Interviewer: The target is ATP-dependent RecD-like DNA helicase: MIAAQKNSRPAATSFICVLRRAAFVAPNSFYQVLYVQVLEAPFAKKQAEITVVGRFGQLKVGQAYRFIGYWQTRARFGNQFRAVDYQEVREDLHGQE

The starting antibody Fv, numbered sequentially along each chain, is: VH: QVQLVESGGGVVQPGRSLRLSCAASGFSISVIEVHWVRQAPGKGLEWVAVIDVFKGKKYSVDSVKGRFTISRDNSKNTLFLQMNSLRAEDTAVYYCAKGRGYYLDSDAFDVWGQGTTVTVSS VL: QSVLTQPPSVSAAPGQKVTISCSGSSSNIGKGGVSWYQQLPGTAPKLLIYDNDERPSGIPDRFSGSKSGTSTTLGITGLQTGDEADYYCGTEDDSIKGVVFGGGTKLTVL

Here is the predicted structure of the unmutated complex.
Amino acid sequence: MIAAQKNSRPAATSFICVLRRAAFVAPNSFYQVLYVQVLEAPFAKKQAEITVVGRFGQLKVGQAYRFIGYWQTRARFGNQFRAVDYQEVREDLHGQE
Amino acid sequence: QVQLVESGGGVVQPGRSLRLSCAASGFSISVIEVHWVRQAPGKGLEWVAVIDVFKGKKYSVDSVKGRFTISRDNSKNTLFLQMNSLRAEDTAVYYCAKGRGYYLDSDAFDVWGQGTTVTVSS
Amino acid sequence: QSVLTQPPSVSAAPGQKVTISCSGSSSNIGKGGVSWYQQLPGTAPKLLIYDNDERPSGIPDRFSGSKSGTSTTLGITGLQTGDEADYYCGTEDDSIKGVVFGGGTKLTVL
């Protein structure tokens, strides 16, 4: 346990995006598959489209979010971002950058 | 209770056909993938086929392509494997195996049926 | 030949620890989550470990998993005679667009 590392699990990262569509919302859980468009990310260009999977409350299409998690690759589906946490991002139009 | 029950196995001659069924209960196959996996006598597990729950795209191991077709009837919560042009090497116990999570979630197999036996011999 | 390589057998005495290795490639273990299955004689496989190191509800913590690069290991401590079974690793494979398994490891508890 001490010095043991979960070698198979990458360090968490985060990015900021706009929710474009909830492609799937599970009937019996908070599990959802989202299509999002990047605003700011260390691993993708602005406007890139990303599939995000995870457990979320009620999200709004068009709203900005920060997702925290890690990448997963699925053999038949390609890369997707598995979120372990998220938060709503608000932007103030009065000259904020 | 989550359960999978396979049926349709039997003894057939090479070149013949069989259709396997997998009846699912306790979850919906319209949102959780169920795969076919087989095991020849005294051998290991071999993945056979899956059908994507959303788009219906079918994937299978090369050795059965063109001979086996996976399909489903969501209204009956039942998965099928149509096996044509059967060969001796298709002799196996055929399991259906449920993916652990929903669409695009984990694909580890958390529930298995007890299997149905297919024997192809002359 | 299986795509994933496991030793054909391992053995240890009751109460001891054993590990079972599973080696693959960048198209499978190197990319995807690994699962481990126990198959008792005459029964269907049972999931022990998913996503490399997670245990489903009902699997005791003496079963553990780990992964390093393209290799993965199932650990079993406090061996019991009821652990005598075949053990399989499994994962997605990007080149076949499906699932691959190891050839299986027979555990004998002596």
């Amino acid at each position: 346990m001490i010095a043991a590392q979960k070698n198979s699990r990458p360090a968490a990262t985060s990015f900021i995006c706009v929710l474009r569509r909830a492609a799937f919302v599970a009937p019996n859980s908070f599990y959802q598959v989202l299509y999002v468009q990047v605003l700011e990310a260390p691993f993708a260009k602005k406007q890139a489209e990303i599939t995000v999977v995870g457990r979320f409350g009620q999200l709004k299409v068009g709203q900005a979010y920060r997702f925290i998690g890690y990448w997963q690759t699925r053999a038949r589906f390609g890369n997707q971002f598995r979120a372990v946490d998220y938060q709503e991002v608000r932007e103030d139009l009065h000259g904020q950058e | 209770q989550v359960q999978l029950v396979e049926s349709g196995g039997g003894v057939v001659q090479p070149g013949r056909s069989l259709r396997l069924s997998c009846a699912a209960s306790g979850f919906s196959i319209s949102v959780i993938e169920v795969h076919w996996v087989r095991q020849a006598p005294g051998k290991g597990l071999e993945w056979v086929a899956v059908i994507d729950v959303f788009k219906g795209k079918k994937y299978s191991v090369d050795s059965v392509k063109g001979r086996f077709t996976i399909s489903r009837d969501n209204s009956k919560n039942t998965l099928f494997l149509q096996m044509n042009s059967l060969r001796a090497e298709d002799t196996a116990v055929y399991y259906c195996a449920k993916g652990r999570g929903y669409y695009l979630d984990s694909d580890a197999f958390d529930v298995w049926g007890q299997g149905t036996t297919v024997t192809v011999s002359s | 030949q299986s795509v994933l390589t496991q030793p054909p057998s391992v053995s240890a005495a009751p109460g001891q620890k054993v590990t079972i290795s599973c080696s693959g490639s960048s198209s499978n273990i190197g990319k995807g989550g690994v699962s481990w299955y126990q198959q008792l004689p005459g029964t269907a496989p049972k999931l022990l470990i998913y996503d490399n190191d997670e245990r489903p509800s009902g699997i005791p913590d003496r079963f553990s998993g780990s992964k390093s690069g393209t290799s993965t290991t199932l650990g079993i401590t406090g061996l019991q005679t009821g652990d005598e079974a075949d053990y399989y690793c499994g994962t997605e494979d990007d080149s076949i667009k499906g699932v691959v398994f190891g050839g299986g490891t027979k555990l004998t508890v002596l």

Designer: All the structures and binding effects we discuss are predicted by computation, not measured.

Interviewer: The first candidate is VH Glu33Trp/Val50Trp. Glu33 forms a salt bridge with target Arg76, and Val50 rests against the same arginine. What happens?

Designer: It ranks far worse than the start, which remains the incumbent. No reliable binding pose emerges. Lost charge pairing or crowding could be responsible, but the two mutations cannot be judged separately.

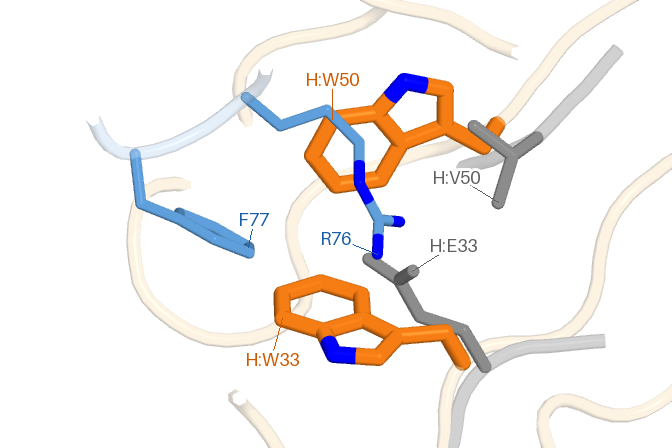
VH Glu33Trp/Val50Trp near target Arg76 and Phe77, with old side chains gray, new ones orange and target residues blue. In every panel, a dashed line is a polar contact in that particular model; the discussion ignores those that don't recur across predictions.

Interviewer: What about VH Leu104Met? This CDR-H3 leucine touches target Val33 and Phe77, and its backbone hydrogen-bonds to target Arg74.

Designer: Predicted affinity increases, making this the incumbent. Methionine keeps the same contacts, so they don't explain the gain. Perhaps its flexible, unbranched chain fits that hydrophobic patch more closely.

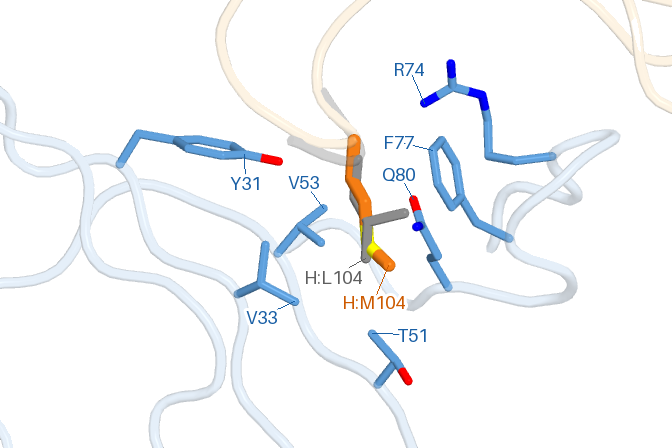
VH Leu104Met among target residues including Val33, Arg74 and Phe77.

Interviewer: Next door, VH Tyr103 now contacts target Phe77 and hydrogen-bonds through its backbone to target Tyr31. How does Tyr103Leu fare?

Designer: It ranks worse, so tyrosine stays. Leucine touches target Phe24 and Phe77, but the backbone bonds from VH positions 103 and 105 disappear. The tyrosine may help hold the loop in shape.

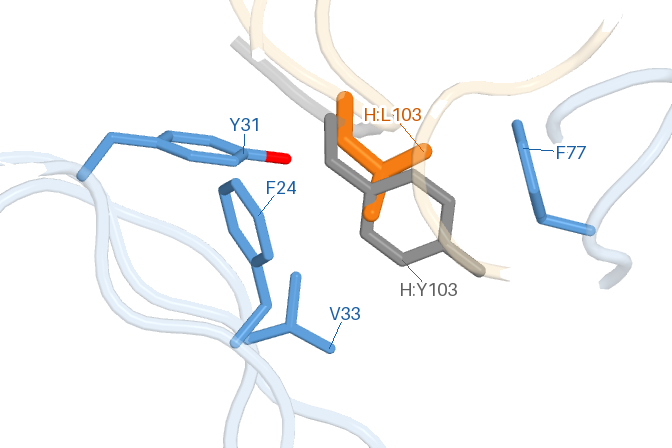
VH Tyr103Leu with target Phe24, Tyr31, Val33 and Phe77.

Interviewer: And VH Tyr59Asp/Asp105Ser? Tyr59 leans on target Arg76. Asp105 touches target Tyr31, forms a salt bridge with target Arg82, and bonds to both through its backbone.

Designer: Predicted affinity decreases, and neither mutation is kept. Asp59 still meets target Arg76 and Ser105 still meets target Tyr31, but the salt bridge and those backbone bonds vanish. Removing the charge at 105 is a plausible cause, though either mutation could contribute.

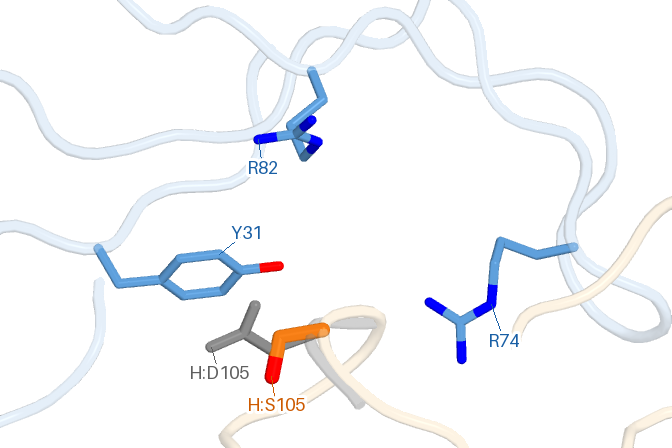
VH Asp105Ser with target Tyr31, Arg74 and Arg82.

Interviewer: In CDR-L3, VL Glu92 lies against target Arg74 and Ala75, pairing with the arginine's charge and hydrogen-bonding to the alanine's backbone. What does Glu92Met do?

Designer: That candidate ranks worse and is dropped. Methionine retains only the Ala75 contact. It has similar reach but no carboxylate, which probably matters beside a positive charge and an available backbone amide.

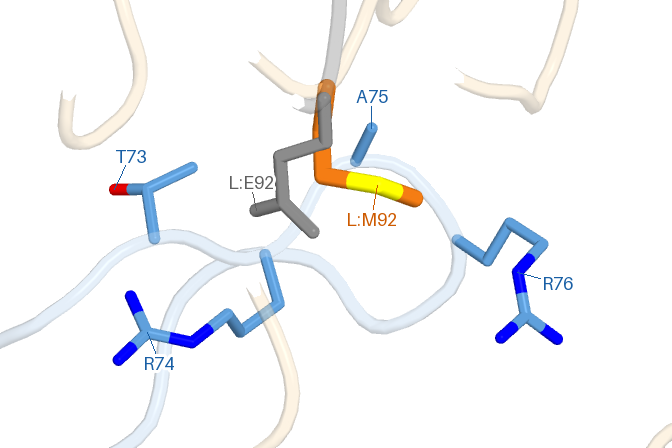
VL Glu92Met beside target Thr73, Arg74, Ala75 and Arg76.

Interviewer: VH Tyr102 spreads across target Phe24, Ala26, Pro27 and Tyr31. What follows from Tyr102Val?

Designer: A decrease in predicted affinity, so the incumbent stands. Valine reaches only Tyr31, and seems too short to cover the surface that the ring spans.

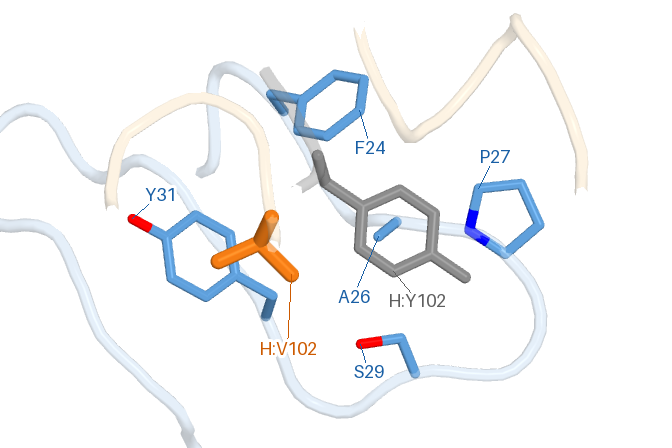
VH Tyr102Val with target Phe24, Ala26, Pro27 and Tyr31.

Interviewer: Back at VH Tyr103, with its contact to target Phe77 and backbone bond to target Tyr31, how does Tyr103Phe compare?

Designer: It ranks worse, and we keep tyrosine. Phenylalanine touches target Phe24, Tyr31 and Phe77, yet VH positions 103 and 105 both lose their backbone bonds to Tyr31, as with leucine. A ring alone appears insufficient. The hydroxyl may help position the loop, although the contacts don't show how.

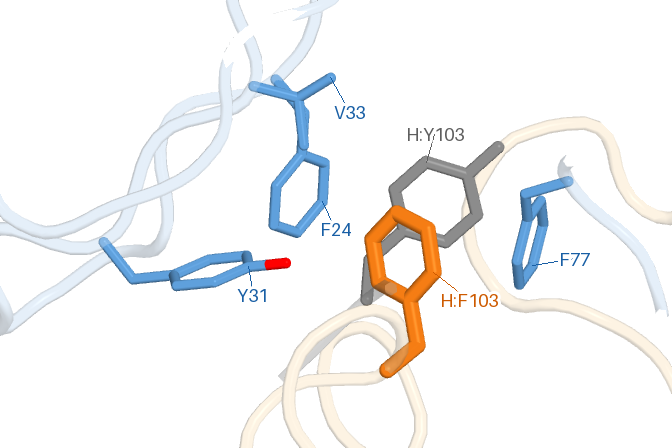
VH Tyr103Phe with target Phe24, Tyr31, Val33 and Phe77.

Interviewer: VH Ser106 only grazes target Arg74. What about Ser106Tyr?

Designer: Predicted affinity is essentially unchanged, so serine remains. Tyrosine also just brushes that arginine, suggesting that the extra bulk finds little to hold.

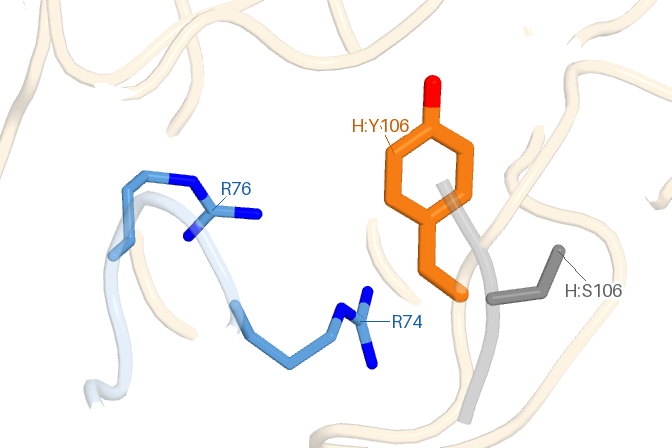
VH Ser106Tyr near target Arg74 and Arg76.

Interviewer: How does VH Tyr102Trp fare, replacing the ring over target Phe24, Ala26, Pro27 and Tyr31?

Designer: It ranks about level with the incumbent and isn't adopted. Tryptophan preserves those contacts and adds target Ser29. Taken with valine, this suggests that the patch needs broad coverage, which tyrosine already supplies.

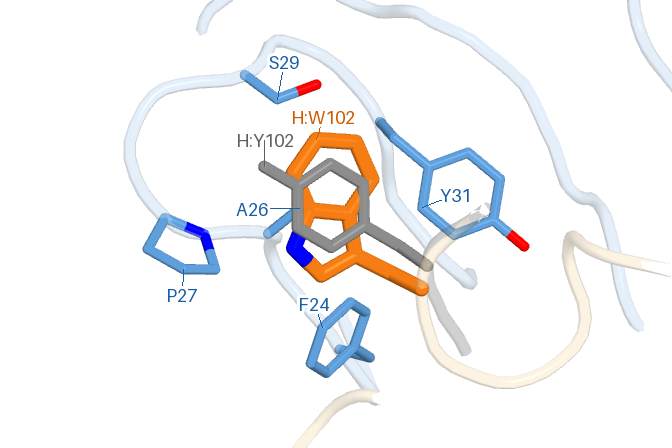
VH Tyr102Trp with target Phe24, Ala26, Pro27, Ser29 and Tyr31.

Interviewer: Consider VH Asp105Glu/VL Gly32His. Asp105 engages target Tyr31 and Arg82, while Gly32, in CDR-L1, has no consistent partner on the target.

Designer: The pair ranks better, and both mutations enter the incumbent. Glu105 stays against target Tyr31 and loses aspartate's backbone bonds, while its salt bridge moves from target Arg82 to Arg55. His32 lies along target Thr73, Arg74 and Ala75, hydrogen-bonding to the Thr73 backbone. The backbone of VH Ser106 also gains a bond to target Arg74. The longer acid, the newly covered surface or both could account for the gain.

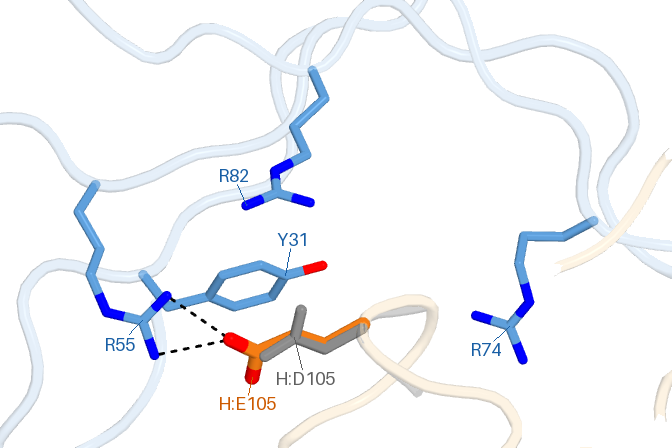
VH Asp105Glu with target Tyr31, Arg55, Arg74 and Arg82.

Interviewer: With VL His32 covering target Thr73 through Ala75 and making that hydrogen bond, what does His32Phe do?

Designer: Predicted affinity holds about steady, and histidine stays. Phenylalanine covers the same residues without the bond, so a ring's packing may matter more here than its polarity.

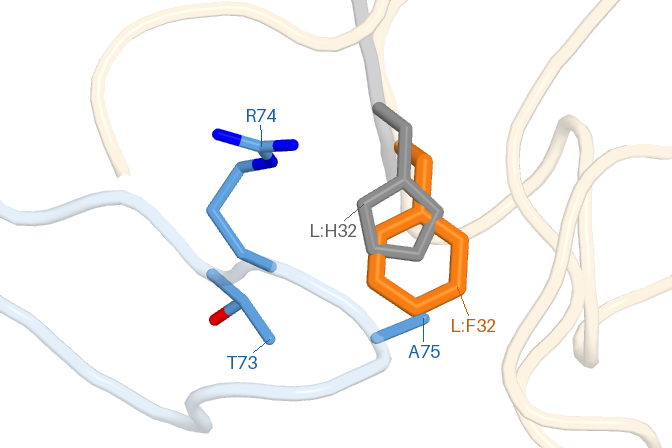
VL His32Phe beside target Thr73, Arg74 and Ala75.

Interviewer: In CDR-H2, VH Phe54 makes only glancing contact with target Phe24. And Phe54Leu?

Designer: Predicted affinity increases, so Leu54 is carried forward. Leucine merely skims target Ala23, and such marginal contact offers no clear explanation.

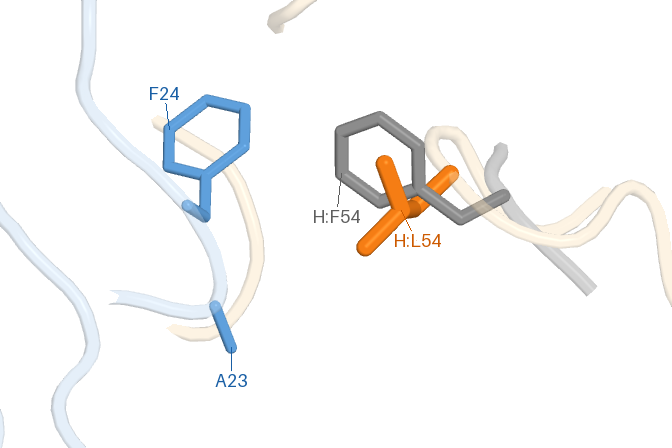
VH Phe54Leu near target Ala23 and Phe24.

Interviewer: VH Glu33 still has its salt bridge to target Arg76. What happens with Glu33Asp?

Designer: It ranks about the same, leaving glutamate in place. Aspartate keeps the bridge. Meanwhile VH Asp107 gains salt bridges to target Arg74 and Arg76, and VH Ser106 loses its backbone bond. Either acid appears to serve at position 33.

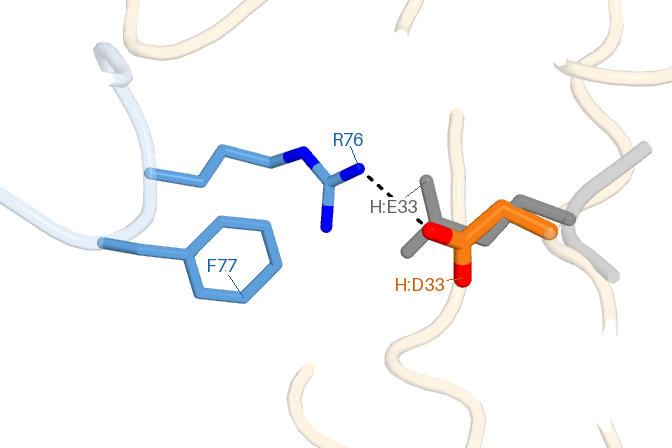
VH Glu33Asp with target Arg76 and Phe77.

Interviewer: In the incumbent, VH Asp107 scarcely reaches target Arg74. How about Asp107Glu?

Designer: There is no clear change in predicted affinity, so aspartate stays. The longer glutamate does form a salt bridge with that arginine, but the cost of shedding water and ordering a flexible side chain may offset it.

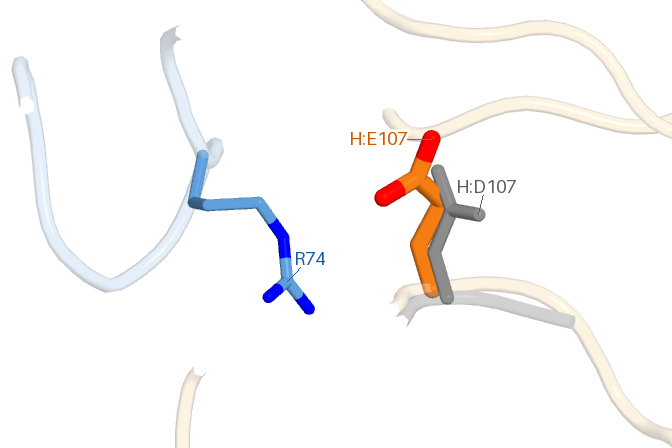
VH Asp107Glu beside target Arg74.

Interviewer: VL His32Phe comes up again, now alongside VH Leu54. Histidine still contacts target Thr73, Arg74 and Ala75 and bonds to the Thr73 backbone. How does it compare?

Designer: Again it ranks about even, and histidine is retained. Phenylalanine keeps the packing without the hydrogen bond, supporting the inference that this bond is dispensable.

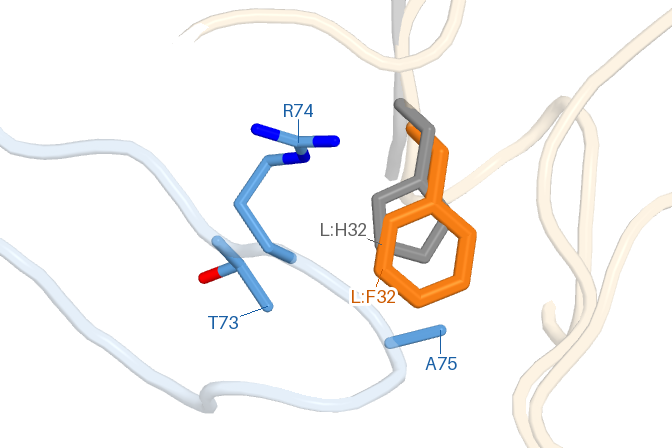
VL His32Phe with target Thr73, Arg74 and Ala75.

Interviewer: Which design is best overall?

Designer: The one carrying VH Phe54Leu/Leu104Met/Asp105Glu and VL Gly32His. It ranks far better than the start, with moderate confidence in its modelled interface. Its sequence is: VH: QVQLVESGGGVVQPGRSLRLSCAASGFSISVIEVHWVRQAPGKGLEWVAVIDVLKGKKYSVDSVKGRFTISRDNSKNTLFLQMNSLRAEDTAVYYCAKGRGYYMESDAFDVWGQGTTVTVSS VL: QSVLTQPPSVSAAPGQKVTISCSGSSSNIGKHGVSWYQQLPGTAPKLLIYDNDERPSGIPDRFSGSKSGTSTTLGITGLQTGDEADYYCGTEDDSIKGVVFGGGTKLTVL

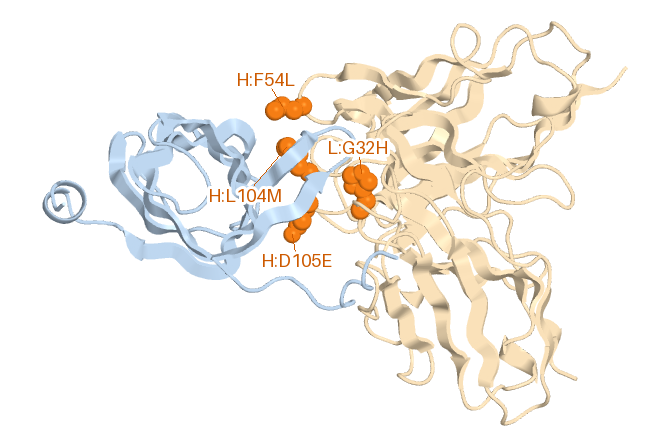
The whole final complex, with the target pale blue, the binder pale orange and side chains that differ from the start as orange spheres.

Interviewer: So what does this target want from a binder?

Designer: The predictions favor a CDR-H3 that covers the hydrophobic surface around target Phe24, Tyr31, Val33 and Phe77. That means a large aromatic at VH 102, tyrosine at 103 and methionine over leucine at 104. They also favor acids facing the target's arginines: VH 33 for Arg76, VH 105 for Arg55 or Arg82, and VL 92 for Arg74.

Either histidine or phenylalanine suits VL 32, though the gain there is seen only together with VH Glu105. Leucine is preferred to phenylalanine at VH 54, for unclear reasons.

The predictions argue against shrinking VH 102, replacing VH Tyr103, neutralizing VL Glu92, combining VH Tyr59Asp with Asp105Ser, and especially placing tryptophans at both VH 33 and 50. Extra bulk at VH 106 or an added salt bridge at VH 107 brings no predicted benefit.